The target is a type II toxin-antitoxin system HicB family antitoxin from Cytophagales.

Target sequence: MPNKIGHEAHYNDGKHSVNVKLSLIEFEEDGLFFVYSPALDLTGYGKTHEEARDSYNVAMEEFIKYTTNKKTTAEVLANLGWNVSKKKRISAPSLSELLQSRVYLEEIFTEKQFRKTDEEVNIPSFA

Starting nanobody, numbered sequentially along the chain: QVQLVESGGGLVQAGGSLRLSCTASGRTFSIDDMAWFRQAPGKEREFLATVDVESGSTYYMDSVKGRFTISRDKGKNTVYLQMDSLKPEDTAVYYCTALDDEGDGTPYWGQGTQVTVSS

In silico complex, binder last:
């Protein structure tokens, strides 16, 4: 029932928020470390893996805060290729769908030595 | 641990077809996606196609789109690559990969199977 990549879940304090599992792609290039979220199209980088992950975490937190504050979460996610239902259910695009829309992901798969890890993200209620 | 075993490689004449198989075993329940790559001697690895294990959704690189078809059999933890209209430039070692959501994030790789396309 829940979608594989973007688990649909309705929890927290009874509001329309979901906890989703998203893939992160990690790689090195030109002496830098990168952390990329294809589903959110967000990138962090740094001179170490830890710095790159911290950079990514900041970008993700700002994304969530901004879209929540502007009440644009559903529109932004839909523009990123997420499935957004009228009942506020959301699911992230599959890897195959992301490869079609994210040129950077295709480049990573073709040209980089990468690792794929996951993160849990809570998308606050939106409306 | 996940183990991947490819099979189906061989020698084939240009214009011919082959079907590769890749079977996953071990802790396969966490595999999200499976993919095919190839590497010709002296060249960098090339990504070819991927399939979402649960939904069957696929993606193909332009170099093989229309000639190769990736598919999976959920019940057998197996992914296939049907290769049609083969050309000498398709000669390479073909690797199956699996992406899971556990472990250290490193993709699992099979041992590879040789495909040789003669003119």
């Amino acid at each position: 029932m829940p979608n594989k990549i973007g688990h649909e879940a309705h929890y927290n304090d009874g509001k329309h928020s979901v906890n989703v599992k998203l893939s992160l792609i990690e790689f090195e290039e030109d002496g830098l470390f990168f952390v990329y979220s294809p589903a959110l199209d967000l990138t962090g980088y740094g001179k170490t893996h830890e710095e790159a992950r911290d950079s990514y975490n900041v970008a993700m937190e700002e994304f969530i805060k901004y879209t929540t504050n502007k009440k644009t979460t559903a529109e932004v996610l839909a523009n990123l290729g997420w499935n957004v239902s009228k009942k506020k259910r959301i699911s992230a695009p599959s890897l195959s769908e992301l490869l079609q829309s994210r040129v950077y992901l295709e480049e990573i798969f073709t040209e980089k030595q990468f690792r794929k890890t996951d993160e849990e993200v809570n998308i606050p209620s939106f409306a | 641990q996940v183990q991947l075993v490819e099979s189906g490689g061989g020698l084939v004449q240009a214009g011919g077809s082959l079907r590769l198989s890749c079977t996953a075993s071990g802790r396969t329940f966490s595999i999200d996606d499976m993919a095919w790559f190839r590497q010709a001697p002296g060249k960098e690895r090339e990504f070819l196609a991927t399939v979402d294990v649960e939904s069957g959704s696929t993606y193909y690189m332009d170099s093989v789109k229309g000639r190769f078809t990736i598919s999976r059999d959920k019940g057998k933890n197996t992914v296939y690559l049907q290769m049609d209209s083969l050309k000498p430039e398709d000669t390479a070692v073909y690797y199956c990969t699996a992406l899971d959501d556990e472990g250290d994030g490193t993709p699992y790789w099979g041992q590879g199977t040789q495909v040789t396309v003669s003119s």

All structures and outcomes here are computed predictions, and binding has not been measured.

Logged Tyr59→Phe, in the binder's CDR2. Predicted affinity for the target: improved. Both rings lie against target Ser96, Leu99 and Gln100, and removing the hydroxyl gives up a hydrogen bond to target Glu106. That bond may not repay the cost of taking the hydroxyl out of water. This variant becomes the reference, the design on which further edits are made.

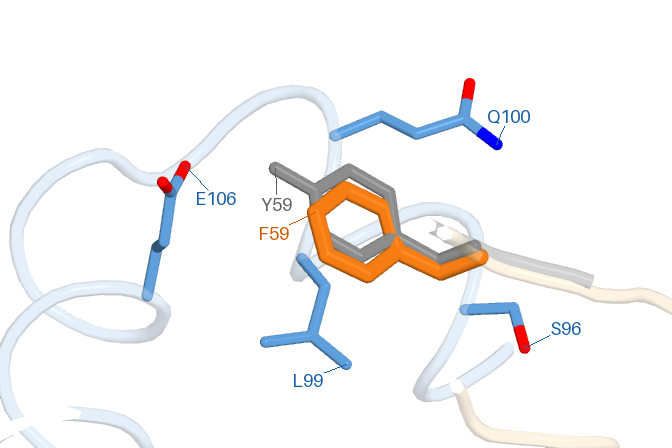
Tyr59→Phe with target Ser96, Leu99, Gln100 and Glu106; close-ups show the old side chain in gray, the new one in orange and target residues in blue. Each close-up shows one of several predicted models, with close polar atoms joined by dashes; the discussion ignores those that don't recur across predictions.

Phe59→Ile in the binder is predicted to weaken binding greatly. Phenylalanine covers target Ser96, Leu99 and Gln100, whereas the isoleucine variant cannot be placed reliably on the target, leaving no new contacts to compare. A shorter, branched side chain is probably a poor substitute for the flat ring. Phe59 stays.

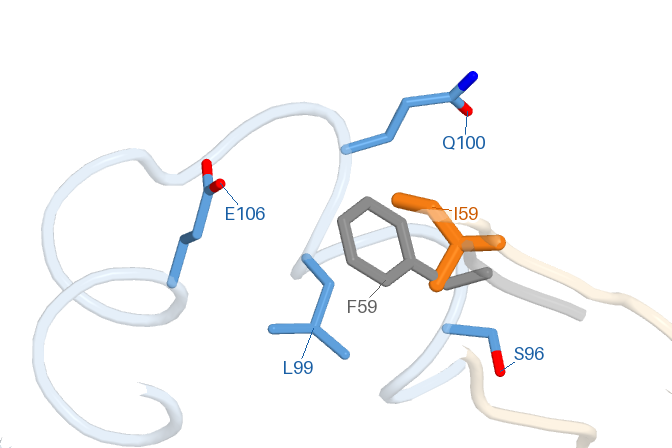
Phe59→Ile with target Ser96, Leu99, Gln100 and Glu106.

The change is Ser57→Ala + Thr106→Trp, in CDR2 and CDR3 respectively. Computed verdict: stabilizing for binding. Binder position 57 trades a backbone hydrogen bond to target Ser96 for packing against Glu97. Binder Thr106 only grazes target Arg115, while tryptophan rests on target Phe109 and Phe114. Elsewhere, binder Asp33 and Asp52 gain hydrogen bonds to target Ser96, and some packing on that helix is lost. Covering two aromatic rings with an indole is a plausible gain, but neither edit is tested alone. Both enter the reference.

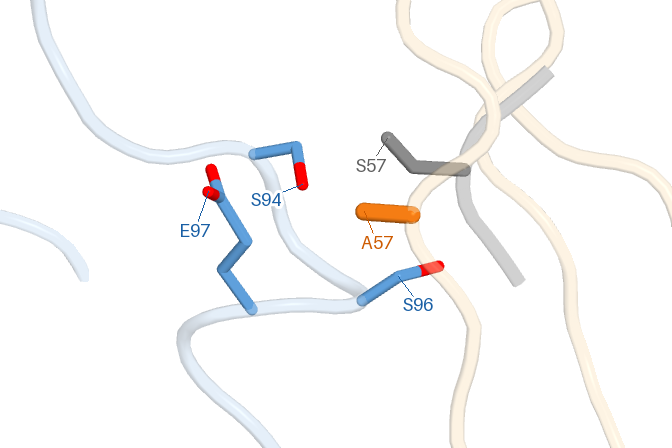
Ser57→Ala with target Ser94, Ser96 and Glu97.

Variant: Asp32→Trp, in CDR1; predicted classification: strongly affinity-reducing. In the reference, binder Asp32 forms a salt bridge with target Lys116, despite lying near the negative Asp118. With tryptophan, no dependable arrangement of the complex emerges. The lost charge pair, the added bulk or both could be responsible. Asp32 is retained.

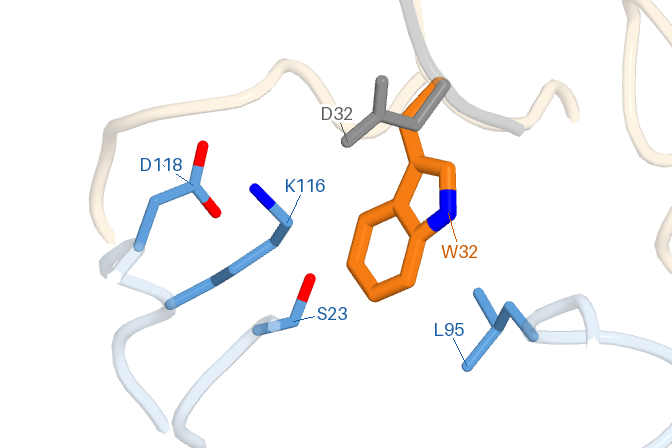
Asp32→Trp with target Ser23, Leu95, Lys116 and Asp118.

Annotation for Phe59→Met, in CDR2: expected to reduce affinity. In the current reference, the ring touches target Leu99, Gln100 and Glu106. Methionine keeps the first two and loses Glu106, while binder Asp101 and Glu102 come close to the like-charged target Asp118. A flexible chain seems to replace the rigid ring only in part, even though both are hydrophobic. The edit is dropped.

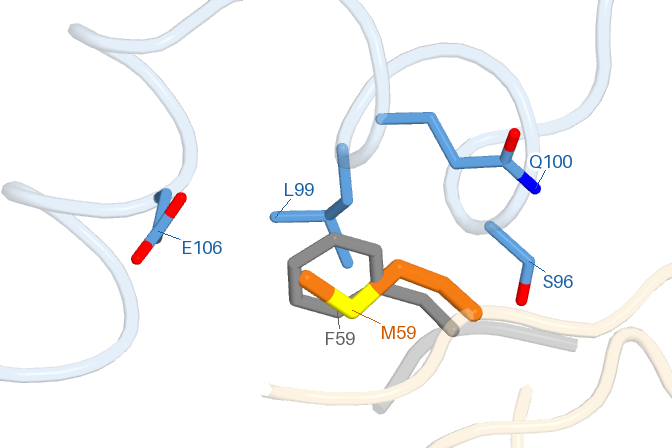
Phe59→Met with target Ser96, Leu99, Gln100 and Glu106.

Under the Asp33→Leu variant, in CDR1, interaction with the target is predicted to be strongly favoured. Aspartate hydrogen-bonds to target Ser96, whereas leucine packs against target Leu95. Binder Thr50 now supplies a hydrogen bond to Ser96, although the backbone of binder Asp52 loses its own, and binder Phe47 and Thr50 both gain contact with target Leu99. The likely benefit is a nonpolar side chain replacing a charge beside a hydrophobic surface, with the target serine still satisfied. Leu33 joins the reference.

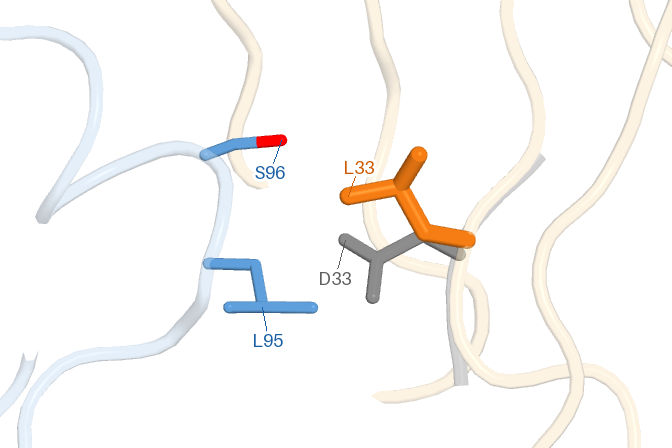
Asp33→Leu with target Leu95 and Ser96.

Logged Gly105→Phe, in CDR3. Modelled affinity for the target: worsened. The main-chain hydrogen bond with target Phe114 survives, and the new ring adds packing on target Lys112, Gln113 and Phe114. However, binder Leu33 loses target Leu95, and binder Phe47 loses target Leu99. Accommodating the ring may shift the nanobody off those leucines, so that a local gain costs more elsewhere. Gly105 stays.

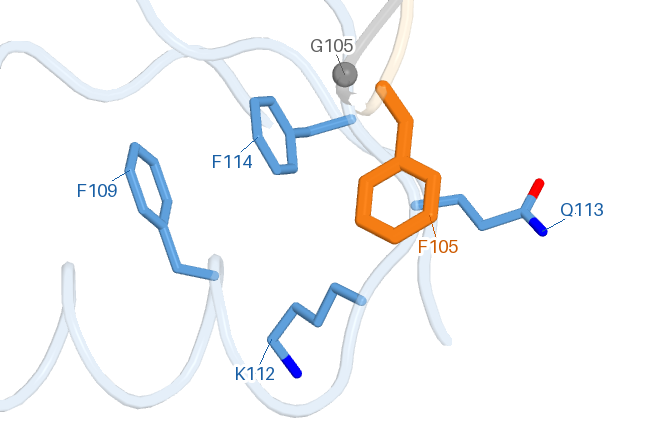
Gly105→Phe with target Phe109, Lys112, Gln113 and Phe114.

Asp101→Tyr + Glu102→Asp in the binder's CDR3 leaves predicted binding about as it is. Position 101 hydrogen-bonds to target Lys116 through its backbone, which tyrosine can do equally well. The shorter acid at 102 still touches target Thr117 but withdraws from Asp118, shedding both a packing contact and a close approach of like charges. Those effects may offset each other. Neither edit is carried forward.

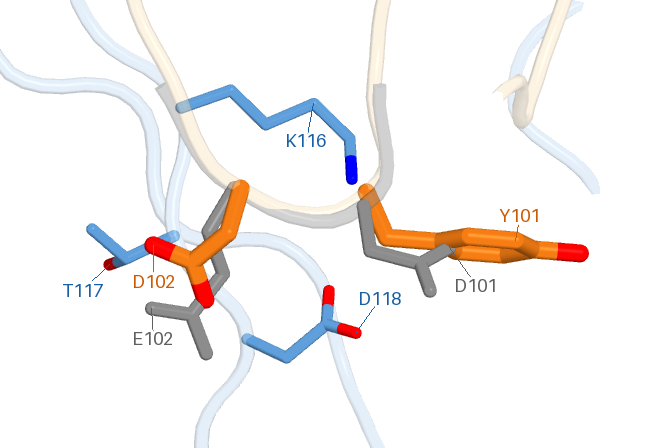
Asp101→Tyr + Glu102→Asp with target Lys116, Thr117 and Asp118.

The change is Phe59→Leu, in CDR2. Computed verdict: strongly destabilizing for binding. Phenylalanine here spans target Ser96, Leu99, Gln100 and Glu106, while leucine reaches only Leu99 and Gln100. Binder Phe47 also parts from target Leu99 and Phe109, and binder Thr50 loses its hydrogen bond to Ser96. Taken with isoleucine and methionine, this suggests that the site needs an aromatic ring's breadth, which may also support neighbouring contacts. The reference keeps Phe59.

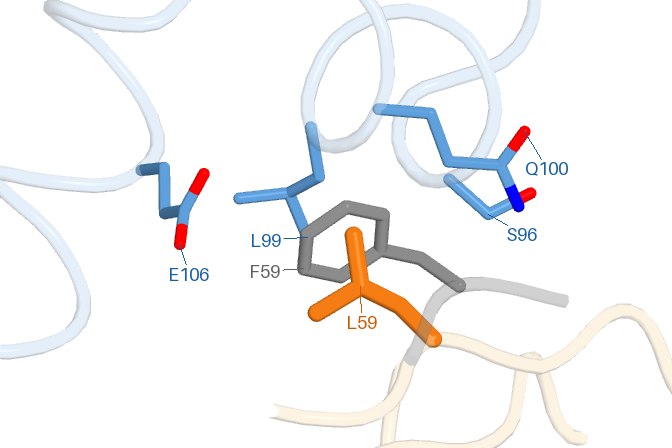
Phe59→Leu with target Ser96, Leu99, Gln100 and Glu106.

Variant: Asp101→Glu, in CDR3; predicted classification: affinity-neutral. The backbone hydrogen bond to target Lys116 persists, and the longer side chain brings its charge near target Asp118 with no evident penalty. As with tyrosine, the tolerance fits a position that contributes mainly through its backbone. The reference is unchanged.

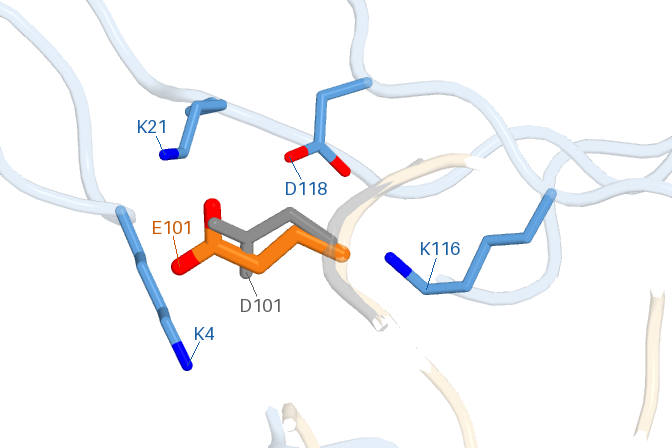
Asp101→Glu with target Lys4, Lys21, Lys116 and Asp118.

Annotation for Thr50→Leu + Gly103→Tyr, in CDR2 and CDR3: expected to reduce affinity sharply. In the reference, binder Thr50 hydrogen-bonds to target Ser96 and touches target Leu99, while binder Gly103 pairs backbone to backbone with target Lys116. The variant yields no trustworthy binding geometry. Leucine removes a hydroxyl and tyrosine could crowd the paired backbones, but the loss cannot be assigned to either edit. Both are discarded.

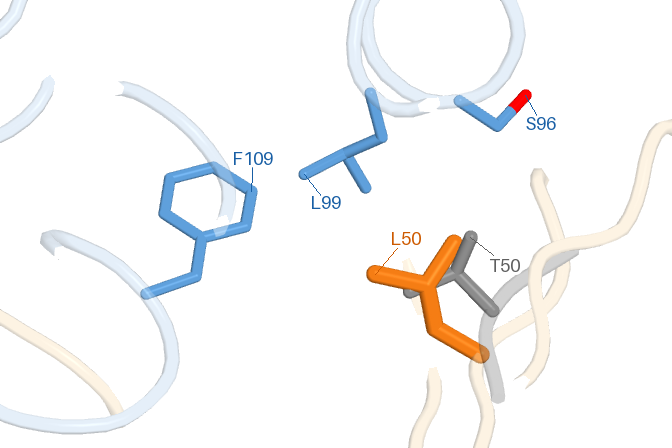
Thr50→Leu with target Ser96, Leu99 and Phe109.

Under the Leu99→Tyr variant, in the binder's CDR3, interaction with the target is predicted to be essentially unaffected. Either side chain sits against target Phe109, Phe114 and Lys116. Surrounding contacts rearrange: among other shifts, binder Asp101 gains a salt bridge to target Lys21 but loses its backbone bond to Lys116. The site appears to accept a larger side chain without rewarding it. Binder Leu99 stays.

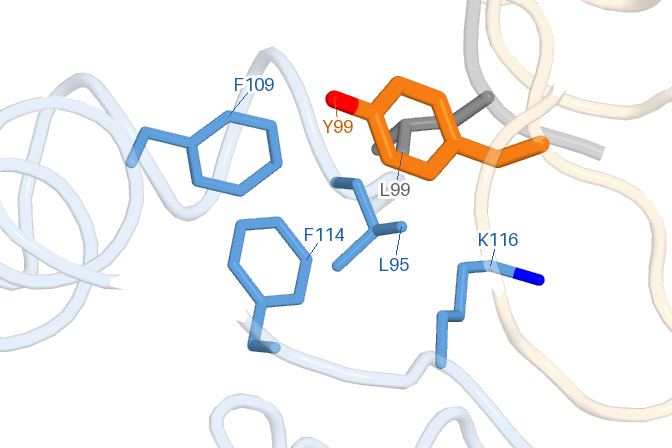
Binder Leu99→Tyr with target Leu95, Phe109, Phe114 and Lys116.

Logged Ala57→Thr, in CDR2. Predicted affinity for the target: maintained. In this reference, alanine makes a backbone hydrogen bond to target Ser96 and lies against Glu97. Threonine keeps both and adds packing on Ser96, apparently too little to matter. Either small residue seems adequate, and Ala57 remains.

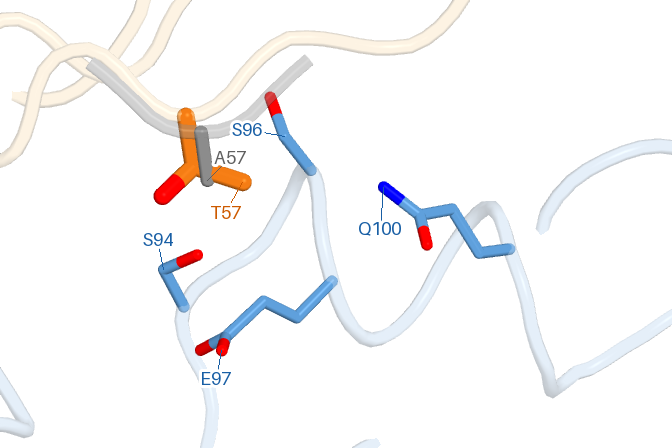
Ala57→Thr with target Ser94, Ser96, Glu97 and Gln100.

Ser55→Asp in the binder's CDR2 leaves modelled binding much the same. Serine only brushes target Ser94. Aspartate places a negative charge near target Glu97, and binder Asp52 loses its hydrogen bond to Ser94. Both changes look unfavourable, so the contacts do not readily explain the outcome, though water may screen the charge at this marginal position. The edit is not kept.

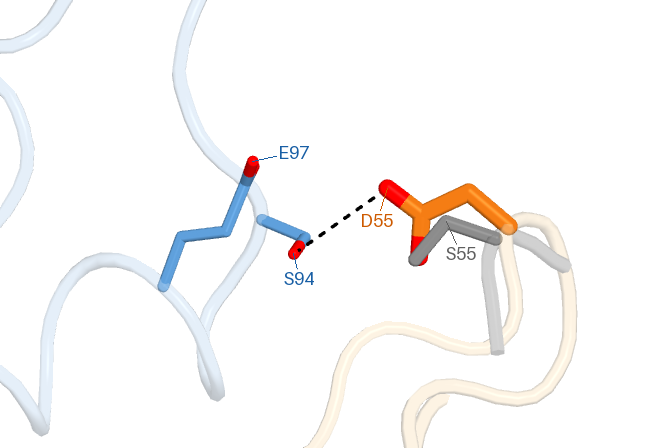
Ser55→Asp with target Ser94 and Glu97.

The change is Leu99→Gly + Asp101→Leu, both in the binder's CDR3. Computed verdict: destabilizing for binding. Glycine gives up the packing on target Phe109, Phe114 and Lys116, keeping just a glancing contact with the lysine. Leucine at 101 loses the backbone bond to Lys116 and hardly reaches the target. Binder Trp106 also loses a hydrogen bond to the Phe109 backbone, and binder Phe47 leaves target Leu99. Since position 101 tolerates other replacements, lost bulk at binder position 99 is the likelier cause, although no variant isolates it. Neither edit is kept.

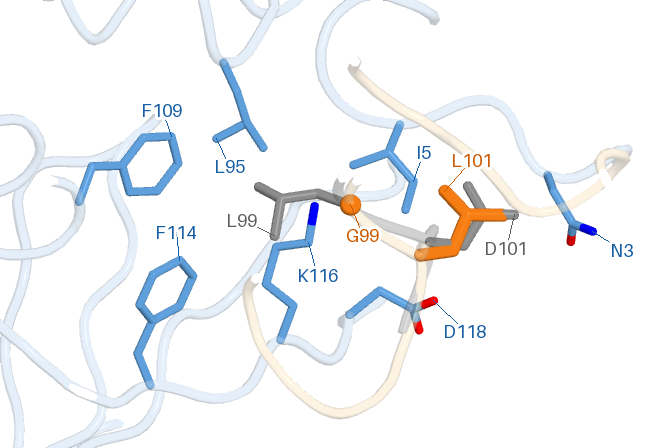
Binder Leu99→Gly + Asp101→Leu with target residues including Leu95, Phe109, Phe114, Lys116 and Asp118.

Variant: Asp52→Gly, in CDR2; predicted classification: affinity-reducing. Aspartate nestles against target Ser94 and Ser96, hydrogen-bonding to both and to the backbone of Leu95 and Ser96. Glycine offers only a backbone bond to Ser96, and binder Thr50 and Phe59 lose contacts too. A carboxylate suits the exposed amide groups at the start of a helix, so the edit probably removes a polar anchor. Asp52 stays.

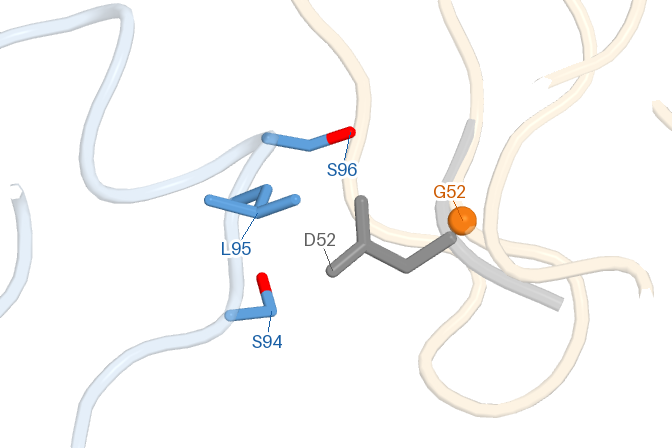
Asp52→Gly with target Ser94, Leu95 and Ser96.

Annotation for Leu33→Gly, in CDR1: expected to reduce affinity. Leucine covers target Leu95, whereas glycine makes no lasting contact. Binder Thr50 also loses its hydrogen bond to target Ser96 and its packing on target Leu99, and binder Asp52 loses its bond to the Leu95 backbone. With both glycine and aspartate faring worse, leucine's value seems to include its nonpolar bulk as well as its lack of charge. Leu33 is retained.

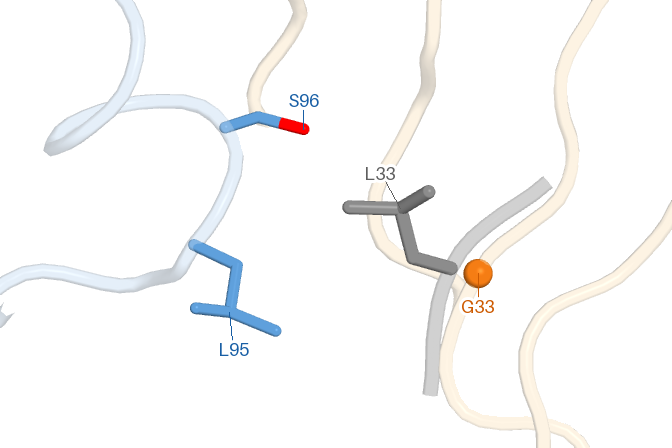
Leu33→Gly with target Leu95 and Ser96.

Under the Asp100→Glu variant, in CDR3, interaction with the target is predicted to be largely unaffected. Both acids make only faint contact with target Lys116, so extra length with the same charge presumably changes little. The reference keeps Asp100.

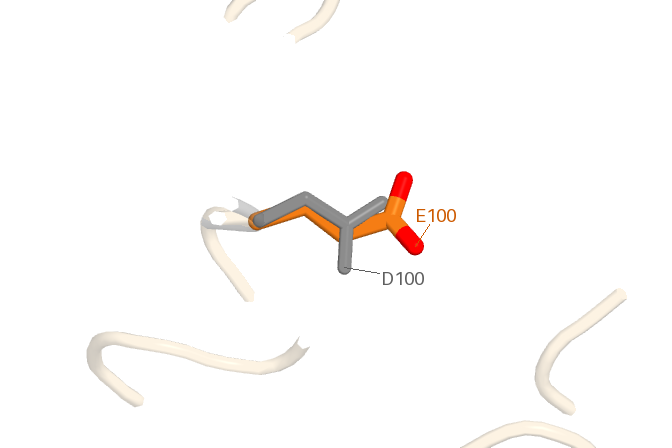
Asp100→Glu, with no target residue near enough to be drawn.

The best design overall carries Asp33→Leu + Ser57→Ala + Tyr59→Phe + Thr106→Trp. Its predicted binding is far better than that of the starting nanobody, and its interface is modelled with confidence.

Final sequence: QVQLVESGGGLVQAGGSLRLSCTASGRTFSIDLMAWFRQAPGKEREFLATVDVESGATFYMDSVKGRFTISRDKGKNTVYLQMDSLKPEDTAVYYCTALDDEGDGWPYWGQGTQVTVSS

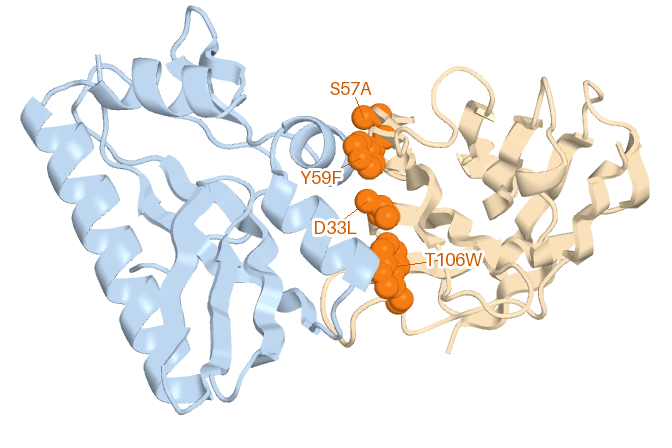
The whole final complex, with the target in pale blue, the binder in pale orange and side chains that differ from the start as orange spheres.

The predictions favour a binder that covers the target's hydrophobic residues with well-fitted side chains. On the helical surface, that means leucine at binder position 33 against target Leu95, and phenylalanine at 59 across target Ser96, Leu99, Gln100 and Glu106, with framework Phe47 also resting on that target leucine. Target Phe109 and Phe114 are matched by leucine or tyrosine at binder position 99 and by tryptophan at 106, whose benefit is seen only together with Ala57.

Around this packing, the favoured designs keep their polar partners: binder Asp52 and Thr50 at the helix start around target Ser96, and binder Asp32 opposite target Lys116. Binder Gly103 and Gly105 pair with the backbone of the target strand at Lys116 and Phe114. Binder positions 55, 57 and 100 to 102 tolerate the replacements tried.

The predictions argue against non-aromatic side chains at binder position 59, aspartate or glycine at 33, glycine at 52, and large rings at 32 or 105. The pairs Thr50→Leu + Gly103→Tyr and Leu99→Gly + Asp101→Leu are also best avoided, as is new packing that costs the binder its hold on target Leu95 and Leu99.